User: What is the target?

Model: An NTF2 fold immunity protein from Gammaproteobacteria, possibly one domain of it. The site spans strands, loops and neighbouring helices. All structures and binding effects here, however plausible, are computed rather than measured.

User: Here is the target: MLNKVIVVLATLFSALSYGKNMDTPRYLVQSFIADYQQWNDQVYRLSEAEIEYTGEAMKMAEDLYWENIISKYCRPGFKGQPIAFGSESSHDPEREVIITEEIEGNISIITTKHTSSTGFVADYEYRLTKNNGRWYLEAVDYVDADGKYPGL

And the starting 94-residue minibinder: ELTIDLAELLRSAPYSITAFRVDDDEVIYLITAPVLDLSEDALEEFRDRRFELGDDVEAEVTLSSSGRLIIIRGPREFQFQPGQNLRISLRRDD

Computed backbone of the complex, before any changes:
């Protein structure tokens, strides 16, 4: 049988992200932004490589989003929004700047402004809660004149 | 009838997408595309109108008033994948 495919997954340990401290809302948000970009760009490339639309790239994108974003930043049982990704990420550590930071007890609100490569400006609102000494991401809303759109 | 090839439009410049569910019944995709290169007359015809995505797809497409946000609204199970060849066709309301 010559059709055995041994998939040797290169285990990329992002040893680097371990330098980012998740003890504060600010560090959590900055870490999220970096991880989101990595996820978007990875799954966009997978989607481009798909010769015909089979749903396989979307399934992998969903699994990776759960593994690398939701399970890492959100509390157990969190129900995320449907995934979406594009040729450019909605969050990019080189393009997204924290504008305000507010912490009141166990709640934090962080606002950011993301400027795309084409000059489109997106405003985001991050809501975080602290539970048992640990901060969790509860929401990432896209904010514009028409309203707020949850994007987590 | 005006037809737009969404995949070709999105290939013209970088774009990002945000998705979310409305209640349990509906999904919305917000595509932050660059400025649509449409004439003023075409933009006026598009502005705040609903369009159907191709045959047998029960999703609606609208443009924000600025033309910089493409809004695709569909049933809960609707899934949009970048690169998928979708065409937007105008359907006039009665």
């Amino acid at each position: 049988m010559l059709n055995k495919v041994i998939v040797v997954l290169a285990t990329l340990f992002s040893a680097l992200s371990y330098g980012k401290n998740m003890d504060t809302p600010r560090y959590l948000v900055q870490s999220f932004i970096a991880d989101y970009q990595q996820w978007n760009d990875q799954v966009y490339r997978l989607s481009e490589a798909e010769i015909e639309y089979t749903g396989e790239a979307m399934k992998m994108a969903e699994d990776l989003y759960w593994e690398n974003i939701i399970s890492k930043y959100c509390r157990p049982g969190f129900k995320g929004q449907p995934i979406a990704f594009g040729s450019e990420s909605s969050h990019d550590p080189e393009r997204e700047v924290i504008i305000t930071e507010e912490i009141e007890g166990n709640i934090s609100i962080i606002t950011t402004k993301h400027t795309s490569s084409t000059g489109f400006v997106a405003d985001y609102e991050y809501r975080l809660t602290k539970n048992n000494g640990r901060w969790y991401l509860e929401a990432v809303d896209y904010v514009d004149a028409d309203g707020k759109y949850p994007g987590l | 009838e005006l037809t737009i090839d969404l995949a070709e439009l999105l290939r013209s410049a970088p774009y990002s997408i945000t998705a979310f569910r409305v209640d349990d019944d509906e999904v919305i995709y917000l595509i932050t595309a660059p400025v649509l290169d449409l004439s003023e007359d075409a933009l006026e015809e598009f502005r705040d109108r609903r369009f159907e995505l191709g045959d047998d797809v029960e999703a609606e497409v609208t443009l924000s008033s600025s033309g910089r946000l493409i809004i695709i609204r569909g049933p809960r199970e609707f899934q949009f994948q970048p690169g998928q060849n979708l065409r937007i066709s105008l359907r006039r309301d009665d």

Edited residues are the binder's, and their contact partners are the target's. Each design is compared with the best so far, the reference.

The first edits are proline 14 to glutamate, threonine 32 to asparagine and leucine 69 to isoleucine. Pro14 rests against Glu88 and Thr32 against Phe120; Leu69 has no steady partner. Better or worse?

Model: A far worse binder is predicted. Glu14 hydrogen-bonds to Ser87 but sits near Glu88, so repulsion may contribute. Asn32 still meets Phe120, which Ile69 grazes.

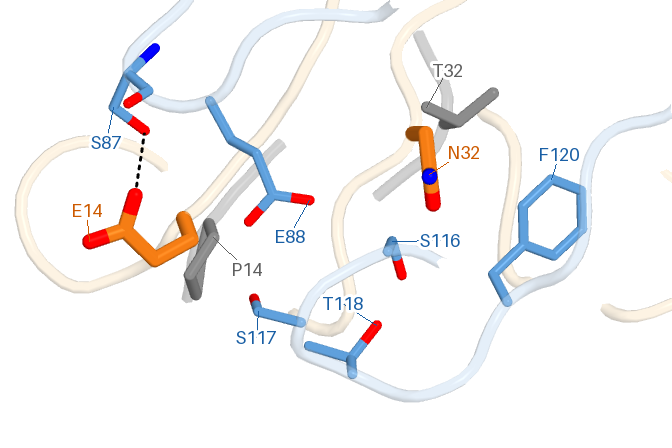
Proline 14 to glutamate and threonine 32 to asparagine near Glu88 and Phe120, with old side chains gray, new ones orange and target residues blue. Dashes in these pictures mark polar contacts in a single prediction; only those that persist from model to model count as bonds in the text.

User: Classify phenylalanine 20 to serine with leucine 30 to arginine. Phe20 lies against target Gln81, Tyr149 and Pro150, and Leu30 against Tyr142.

Model: Predicted binding increases, making this the reference. Ser20 hydrogen-bonds to the Pro150 backbone, while Arg30 reaches both Tyr142 and Tyr149. Arginine stacks well on aromatic rings and may take over the contact Phe20 gives up, though neither edit is isolated.

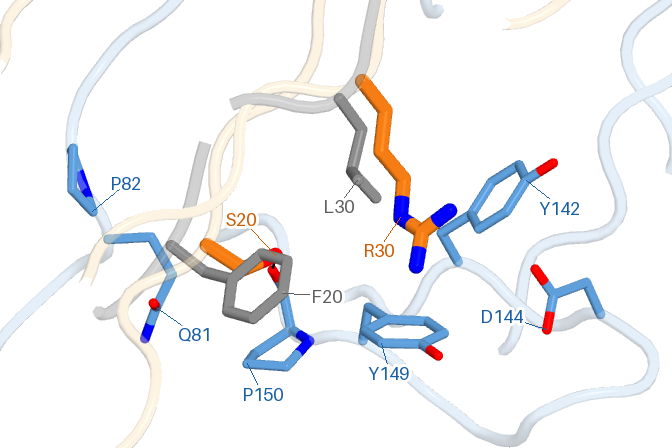
Phenylalanine 20 to serine and leucine 30 to arginine beside Tyr142, Tyr149 and Pro150.

User: Does serine 16 to histidine, with valine 27 to isoleucine and phenylalanine 80 to aspartate, outperform the reference? The originals touch Ser90, target Pro82 and, faintly, Met58, respectively.

Model: No, it is predicted to underperform. Those contacts persist, but binder Gln81 loses Ser47, Glu50 and Met58. Perhaps the neighbouring aspartate unsettles that loop.

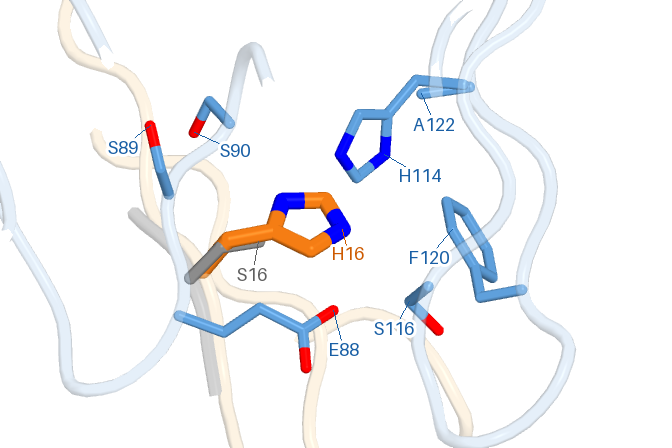
Serine 16 to histidine near Ser90 and His114.

User: What follows from proline 34 to asparagine with glutamine 79 to arginine? Pro34 has no steady partner; Gln79 touches Met58 and hydrogen-bonds to Glu62.

Model: Predicted binding is about unchanged, so the reference stays. Asn34 reaches Thr118, while Arg79 meets Met58 and target Pro82 but loses the Glu62 bond. Gains and losses may cancel.

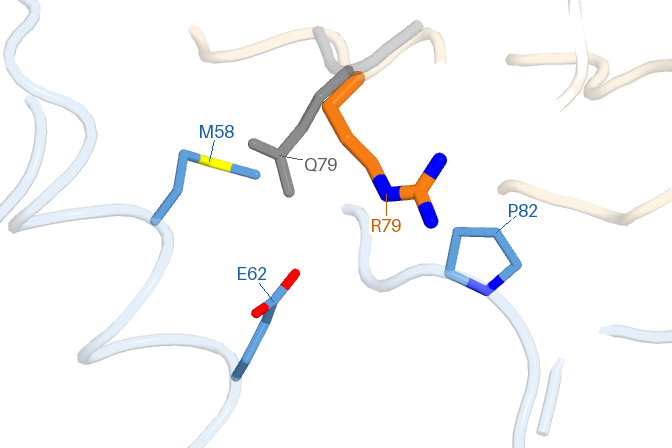
Glutamine 79 to arginine near Met58, Glu62 and target Pro82.

User: Characterise tyrosine 15 to leucine with glycine 83 to serine. Tyr15 covers Gly86 and Ser87 and pairs its backbone with Ser87 and Glu88; Gly83's backbone bonds to Tyr53.

Model: Modelled binding is severely impaired. Leu15 keeps the backbone bonds but loses the ring's packing, and Ser83 loses the Tyr53 bond. Either loss could matter.

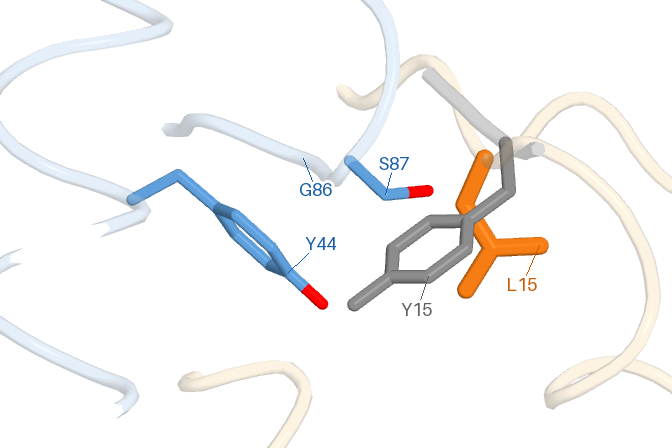
Tyrosine 15 to leucine beside Gly86 and Ser87.

User: Tyrosine 29 to arginine, arginine 68 to lysine and phenylalanine 80 to aspartate: gain, loss or wash? Tyr29 contacts Ala84, Arg68 contacts Phe120, and Phe80 brushes Met58.

Model: A large predicted loss, with the binder sitting differently. Arg29 forms a salt bridge with Glu88, Lys68 has no steady partner, and Asp80 grazes Phe120. The charge pair apparently cannot make up for the original fit.

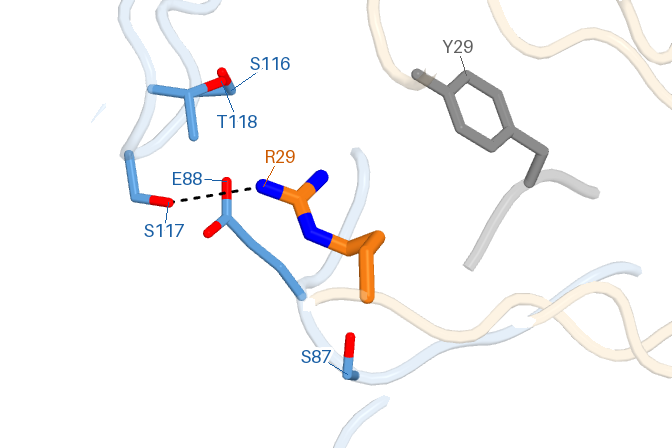
Tyrosine 29 to arginine near Glu88, with the old binder laid onto the new pose.

User: Do alanine 19 to phenylalanine and proline 82 to lysine make a better binder? Ala19 touches target Pro82, while the binder's Pro82 nestles against Tyr44 and Phe85.

Model: A much worse one, by prediction. Phe19 keeps its partner, but Lys82 trades the aromatic contacts for a Glu48 salt bridge and a backbone bond to Tyr53. Lost nonpolar packing or crowding by Phe19 could be responsible.

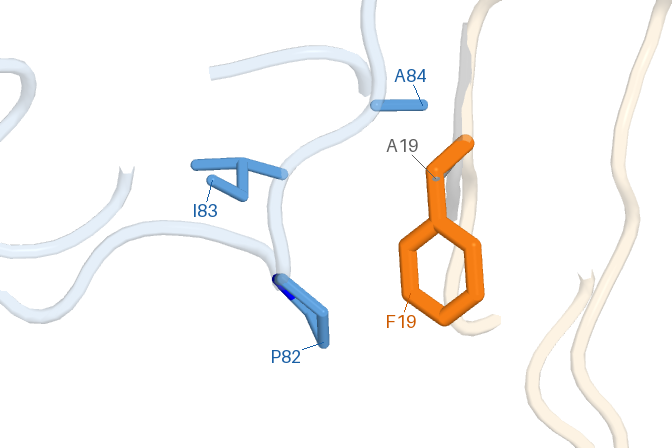
Alanine 19 to phenylalanine beside target Pro82 and Ala84.

User: Classify threonine 18 to phenylalanine, proline 34 to asparagine and serine 64 to glycine. Thr18 skims Ala84, Ser90 and Tyr124; the others lack steady partners.

Model: Computed binding increases, and this becomes the reference. Phe18 settles against Ser90, Phe120 and Tyr124, plausibly filling an underused aromatic hollow. Asn34 bonds to the Thr118 and Gly119 backbones, and binder Ser66 pairs with Val121. Gly64 makes no steady contact, and credit cannot be divided among the edits.

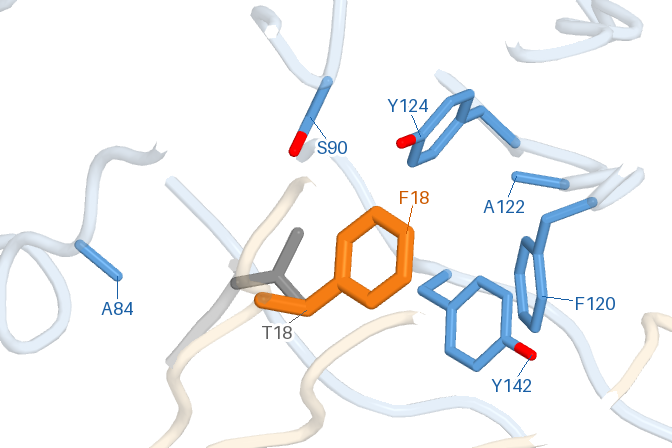
Threonine 18 to phenylalanine among Ser90, Phe120 and Tyr124.

User: Does alanine 33 to serine with glutamine 79 to arginine beat the new reference? Ala33 lacks a steady partner; Gln79 still meets Met58 and Glu62.

Model: No, it is expected to underperform. Arg79 forms a salt bridge with Glu62 and Ser33 stays unpartnered, but binder Asn34 loses its packing on Thr118 and binder Ser66 its bond to Tyr142. Those losses may outweigh the bridge.

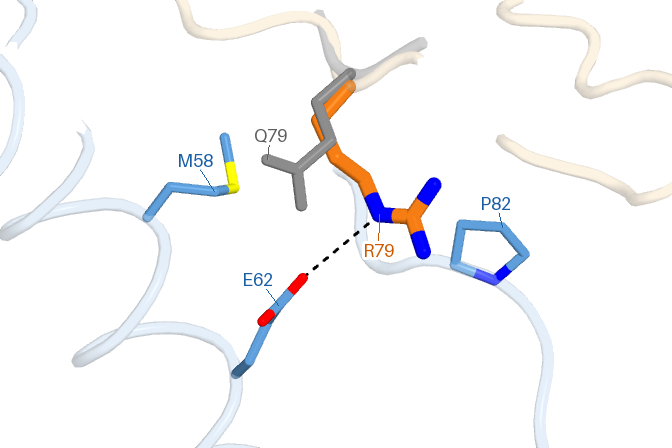
Glutamine 79 to arginine beside Met58 and Glu62.

User: What follows from leucine 2 to valine, threonine 32 to alanine and glutamine 79 to arginine? Leu2 has no steady contact, Thr32 meets Phe120, and Gln79 is as before.

Model: Predicted binding weakens. Ala32 keeps Phe120, Arg79 bridges to Glu62 and Val2 adds no contact. Binder Ser16, Asn34 and Ser66 each lose a hydrogen bond, suggesting a looser fit.

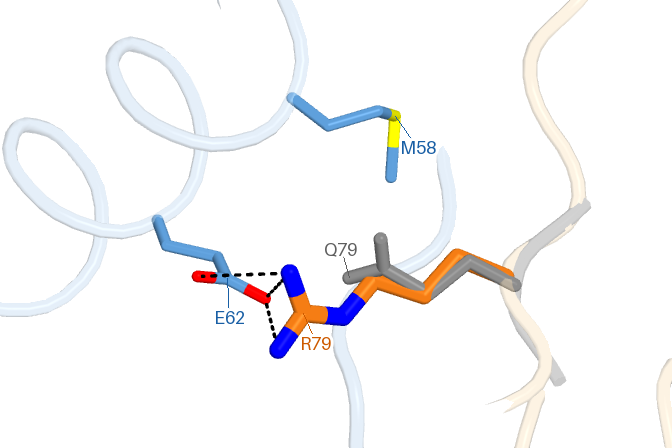
Glutamine 79 to arginine with Met58 and Glu62.

User: Characterise alanine 19 to glycine, arginine 21 to lysine and serine 66 to arginine. Ala19 and Arg21 touch target Pro82, and Arg21's backbone bonds to target Gln81. Ser66 contacts Phe120 and hydrogen-bonds to Val121 and Tyr142.

Model: Modelled binding is impaired. Lys21 preserves its contacts, but Gly19 only skims the surface. Arg66 exchanges serine's bonds for an Asp123 salt bridge near the positive Lys113, and binder Phe18 loses its three partners. Arginine may be too long here.

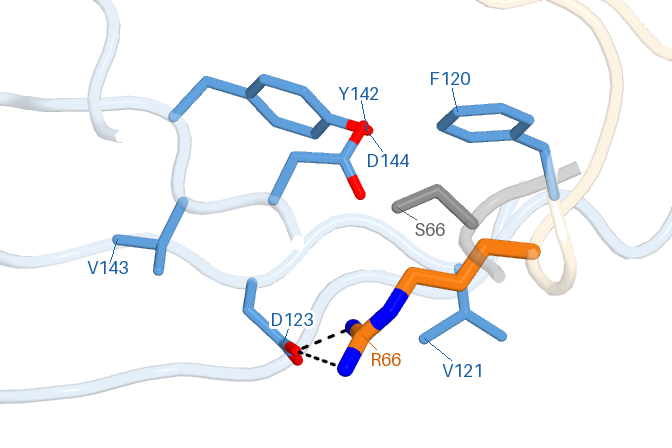
Serine 66 to arginine near Val121, Asp123 and Tyr142.

User: Threonine 32 to alanine, aspartate 55 to glutamate and arginine 91 to valine: gain, loss or wash? Only Thr32 has a steady partner, Phe120.

Model: A predicted loss. Ala32 still touches Phe120 and the others remain unpartnered, yet binder Asn34 loses Gly119 and Phe120. Threonine may support that loop, though it is never edited alone.

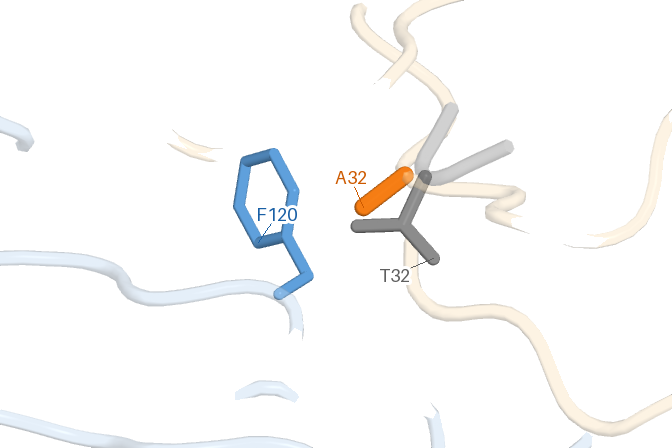
Threonine 32 to alanine beside Phe120.

User: Better or worse with alanine 13 to glycine, phenylalanine 18 to tyrosine and arginine 76 to lysine? Ala13 brushes Ser87 and Thr118, Phe18 meets Ser90, Phe120 and Tyr124, and Arg76 has no steady partner.

Model: Worse, as modelled. Gly13 and Lys76 add nothing, while Tyr18 leaves Ser90 and Phe120 and bonds to backbone around Tyr142 and Gly151. Its hydroxyl may pull the ring from a better seat.

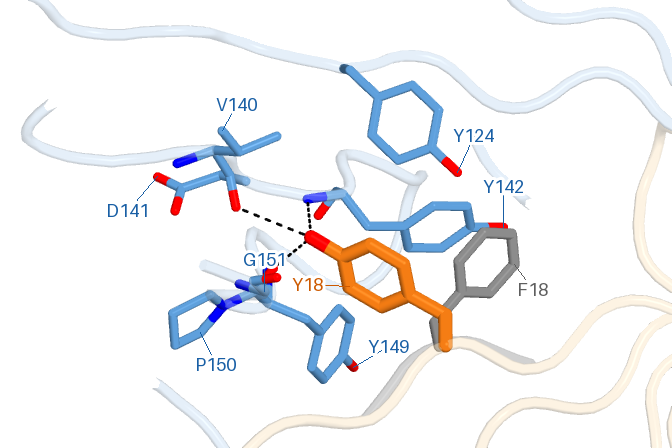
Phenylalanine 18 to tyrosine near Tyr124, Tyr142 and Gly151.

User: Classify proline 14 to lysine, phenylalanine 18 to alanine and arginine 68 to threonine. Pro14 rests on Glu88, Phe18 has those same partners, and Arg68 now just grazes Phe120.

Model: Predicted binding decreases. Lys14 merely brushes Glu88, Thr68 has no steady contact, and Ala18 only skims Ala84. Emptying the aromatic hollow probably contributes.

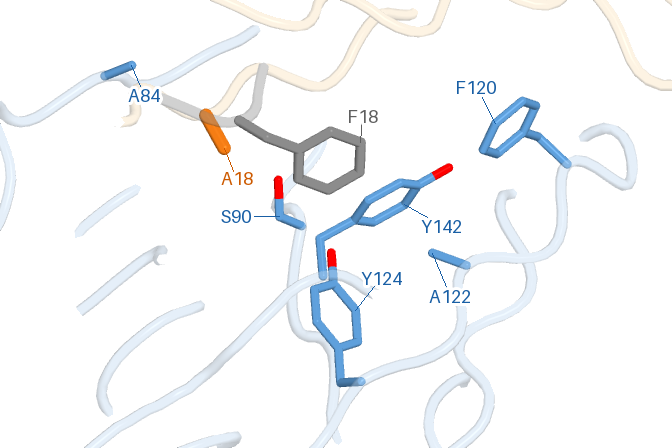
Phenylalanine 18 to alanine near Ala84, Phe120 and Tyr124.

User: Does isoleucine 17 to tyrosine, with asparagine 34 to phenylalanine and glutamine 84 to valine, outperform the reference? Ile17 lies against Ala84 and Phe85, Asn34 bonds to Thr118 and Gly119, and Gln84 touches Tyr53.

Model: No, it is predicted to fall far short. The binder cannot be placed reliably, so new contacts are unknown. The rings may be too bulky, and phenylalanine lacks asparagine's hydrogen-bonding side chain.

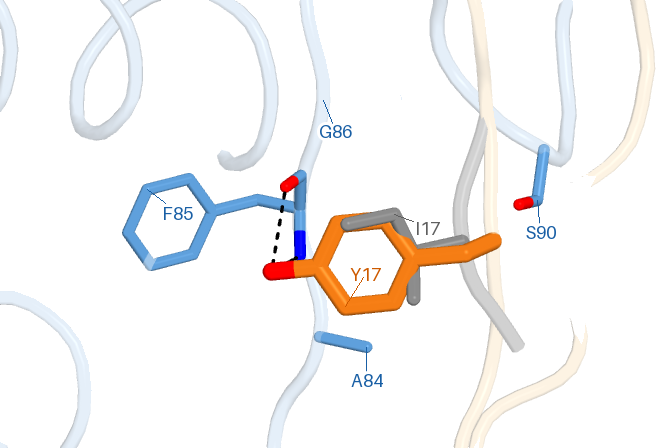
Isoleucine 17 to tyrosine beside Ala84 and Phe85.

User: What follows from alanine 33 to serine with aspartate 93 to isoleucine? Neither original steadily touches the target.

Model: Predicted binding becomes much weaker. The replacements make no steady contact either. Binder Phe18 and Asn34 lose some partners, but the contacts do not explain why.

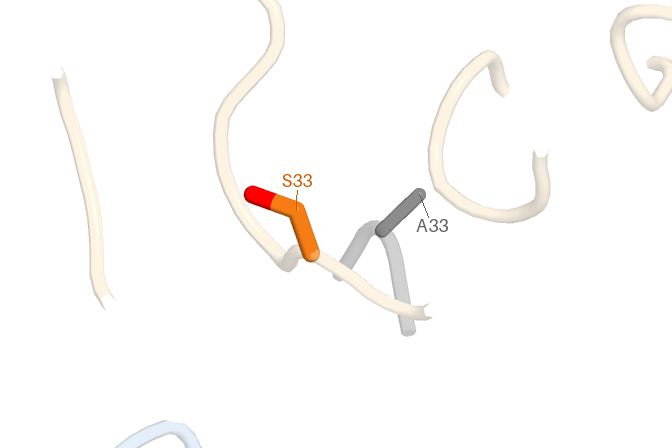
Alanine 33 to serine, with no target residue close enough to draw.

User: Characterise proline 14 to histidine, arginine 21 to leucine and glutamine 84 to lysine. The originals contact Glu88, target Gln81 and Pro82, and Tyr53, respectively.

Model: Computed binding is severely impaired, with no trustworthy placement. Disturbing three contact points may be too much, but no single edit can be blamed.

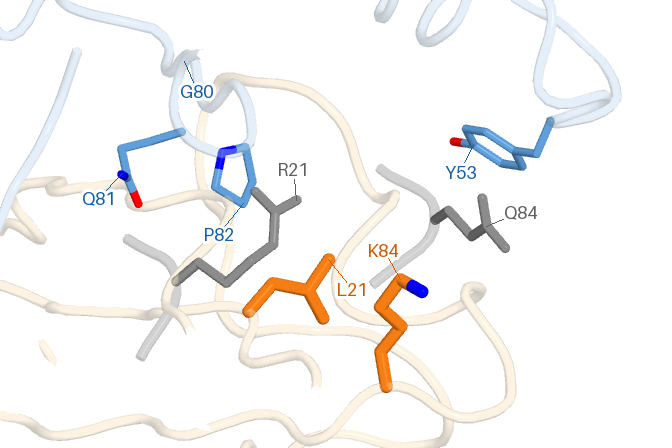
Arginine 21 to leucine and glutamine 84 to lysine near target Tyr53, Gln81 and Pro82, with the variant laid onto the earlier pose.

User: Glutamine 79 to arginine with aspartate 93 to isoleucine: gain, loss or wash? Gln79 meets Met58 and Glu62; Asp93 has no steady partner.

Model: A predicted loss. Arg79 bridges to Glu62 but swaps Met58 for target Pro82, and Ile93 stays unpartnered. Binder Phe18 shifts away from Ser90 and Phe120, a possible cause that the edited residues' contacts leave unexplained.

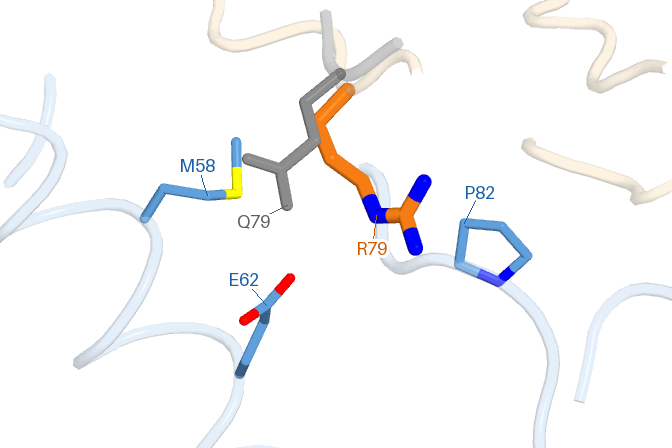
Glutamine 79 to arginine near Glu62, Met58 and target Pro82.

User: Which design is best overall?

Model: The one carrying threonine 18 to phenylalanine, phenylalanine 20 to serine, leucine 30 to arginine, proline 34 to asparagine and serine 64 to glycine. It is predicted to bind far better than the start, with a confidently modelled interface.

Its sequence is: ELTIDLAELLRSAPYSIFASRVDDDEVIYRITANVLDLSEDALEEFRDRRFELGDDVEAEVTLGSSGRLIIIRGPREFQFQPGQNLRISLRRDD

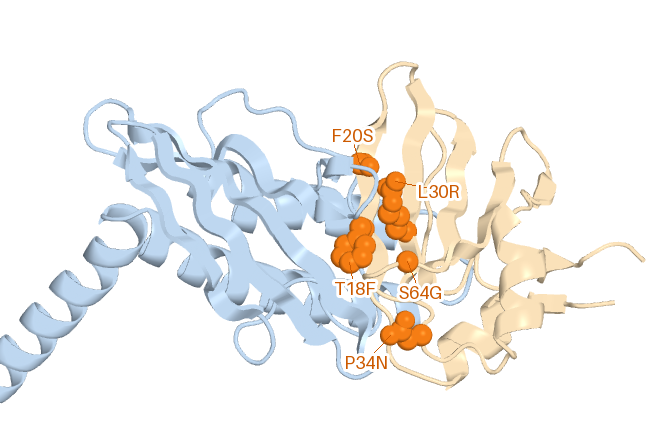
The final complex, with the target pale blue, the binder pale orange and side chains that differ from the start as orange spheres.

User: What does this target want from a binder?

Model: The predictions favor close packing framed by backbone hydrogen bonds, although grouped edits leave individual roles uncertain. Along the target stretch from Gln81 to Ser90, they favor binder Pro14, aromatic Tyr15, aliphatic Ile17, small Ala19 and Tyr29. For the target's aromatic patch, they favor phenylalanine at binder position 18 and arginine at 30, with compact polar Ser20, Thr32, Asn34 and Ser66 around them. Against the target helices, they favor binder Gln79 and Gln81 for hydrogen bonds and binder Pro82 for packing.

They argue against negative charge near target Glu88, extra bulk at binder positions 17, 19, 34 or 66, and trading fit for salt bridges, since no design introducing one is predicted to improve. Even positions without target contacts cannot be assumed free to change.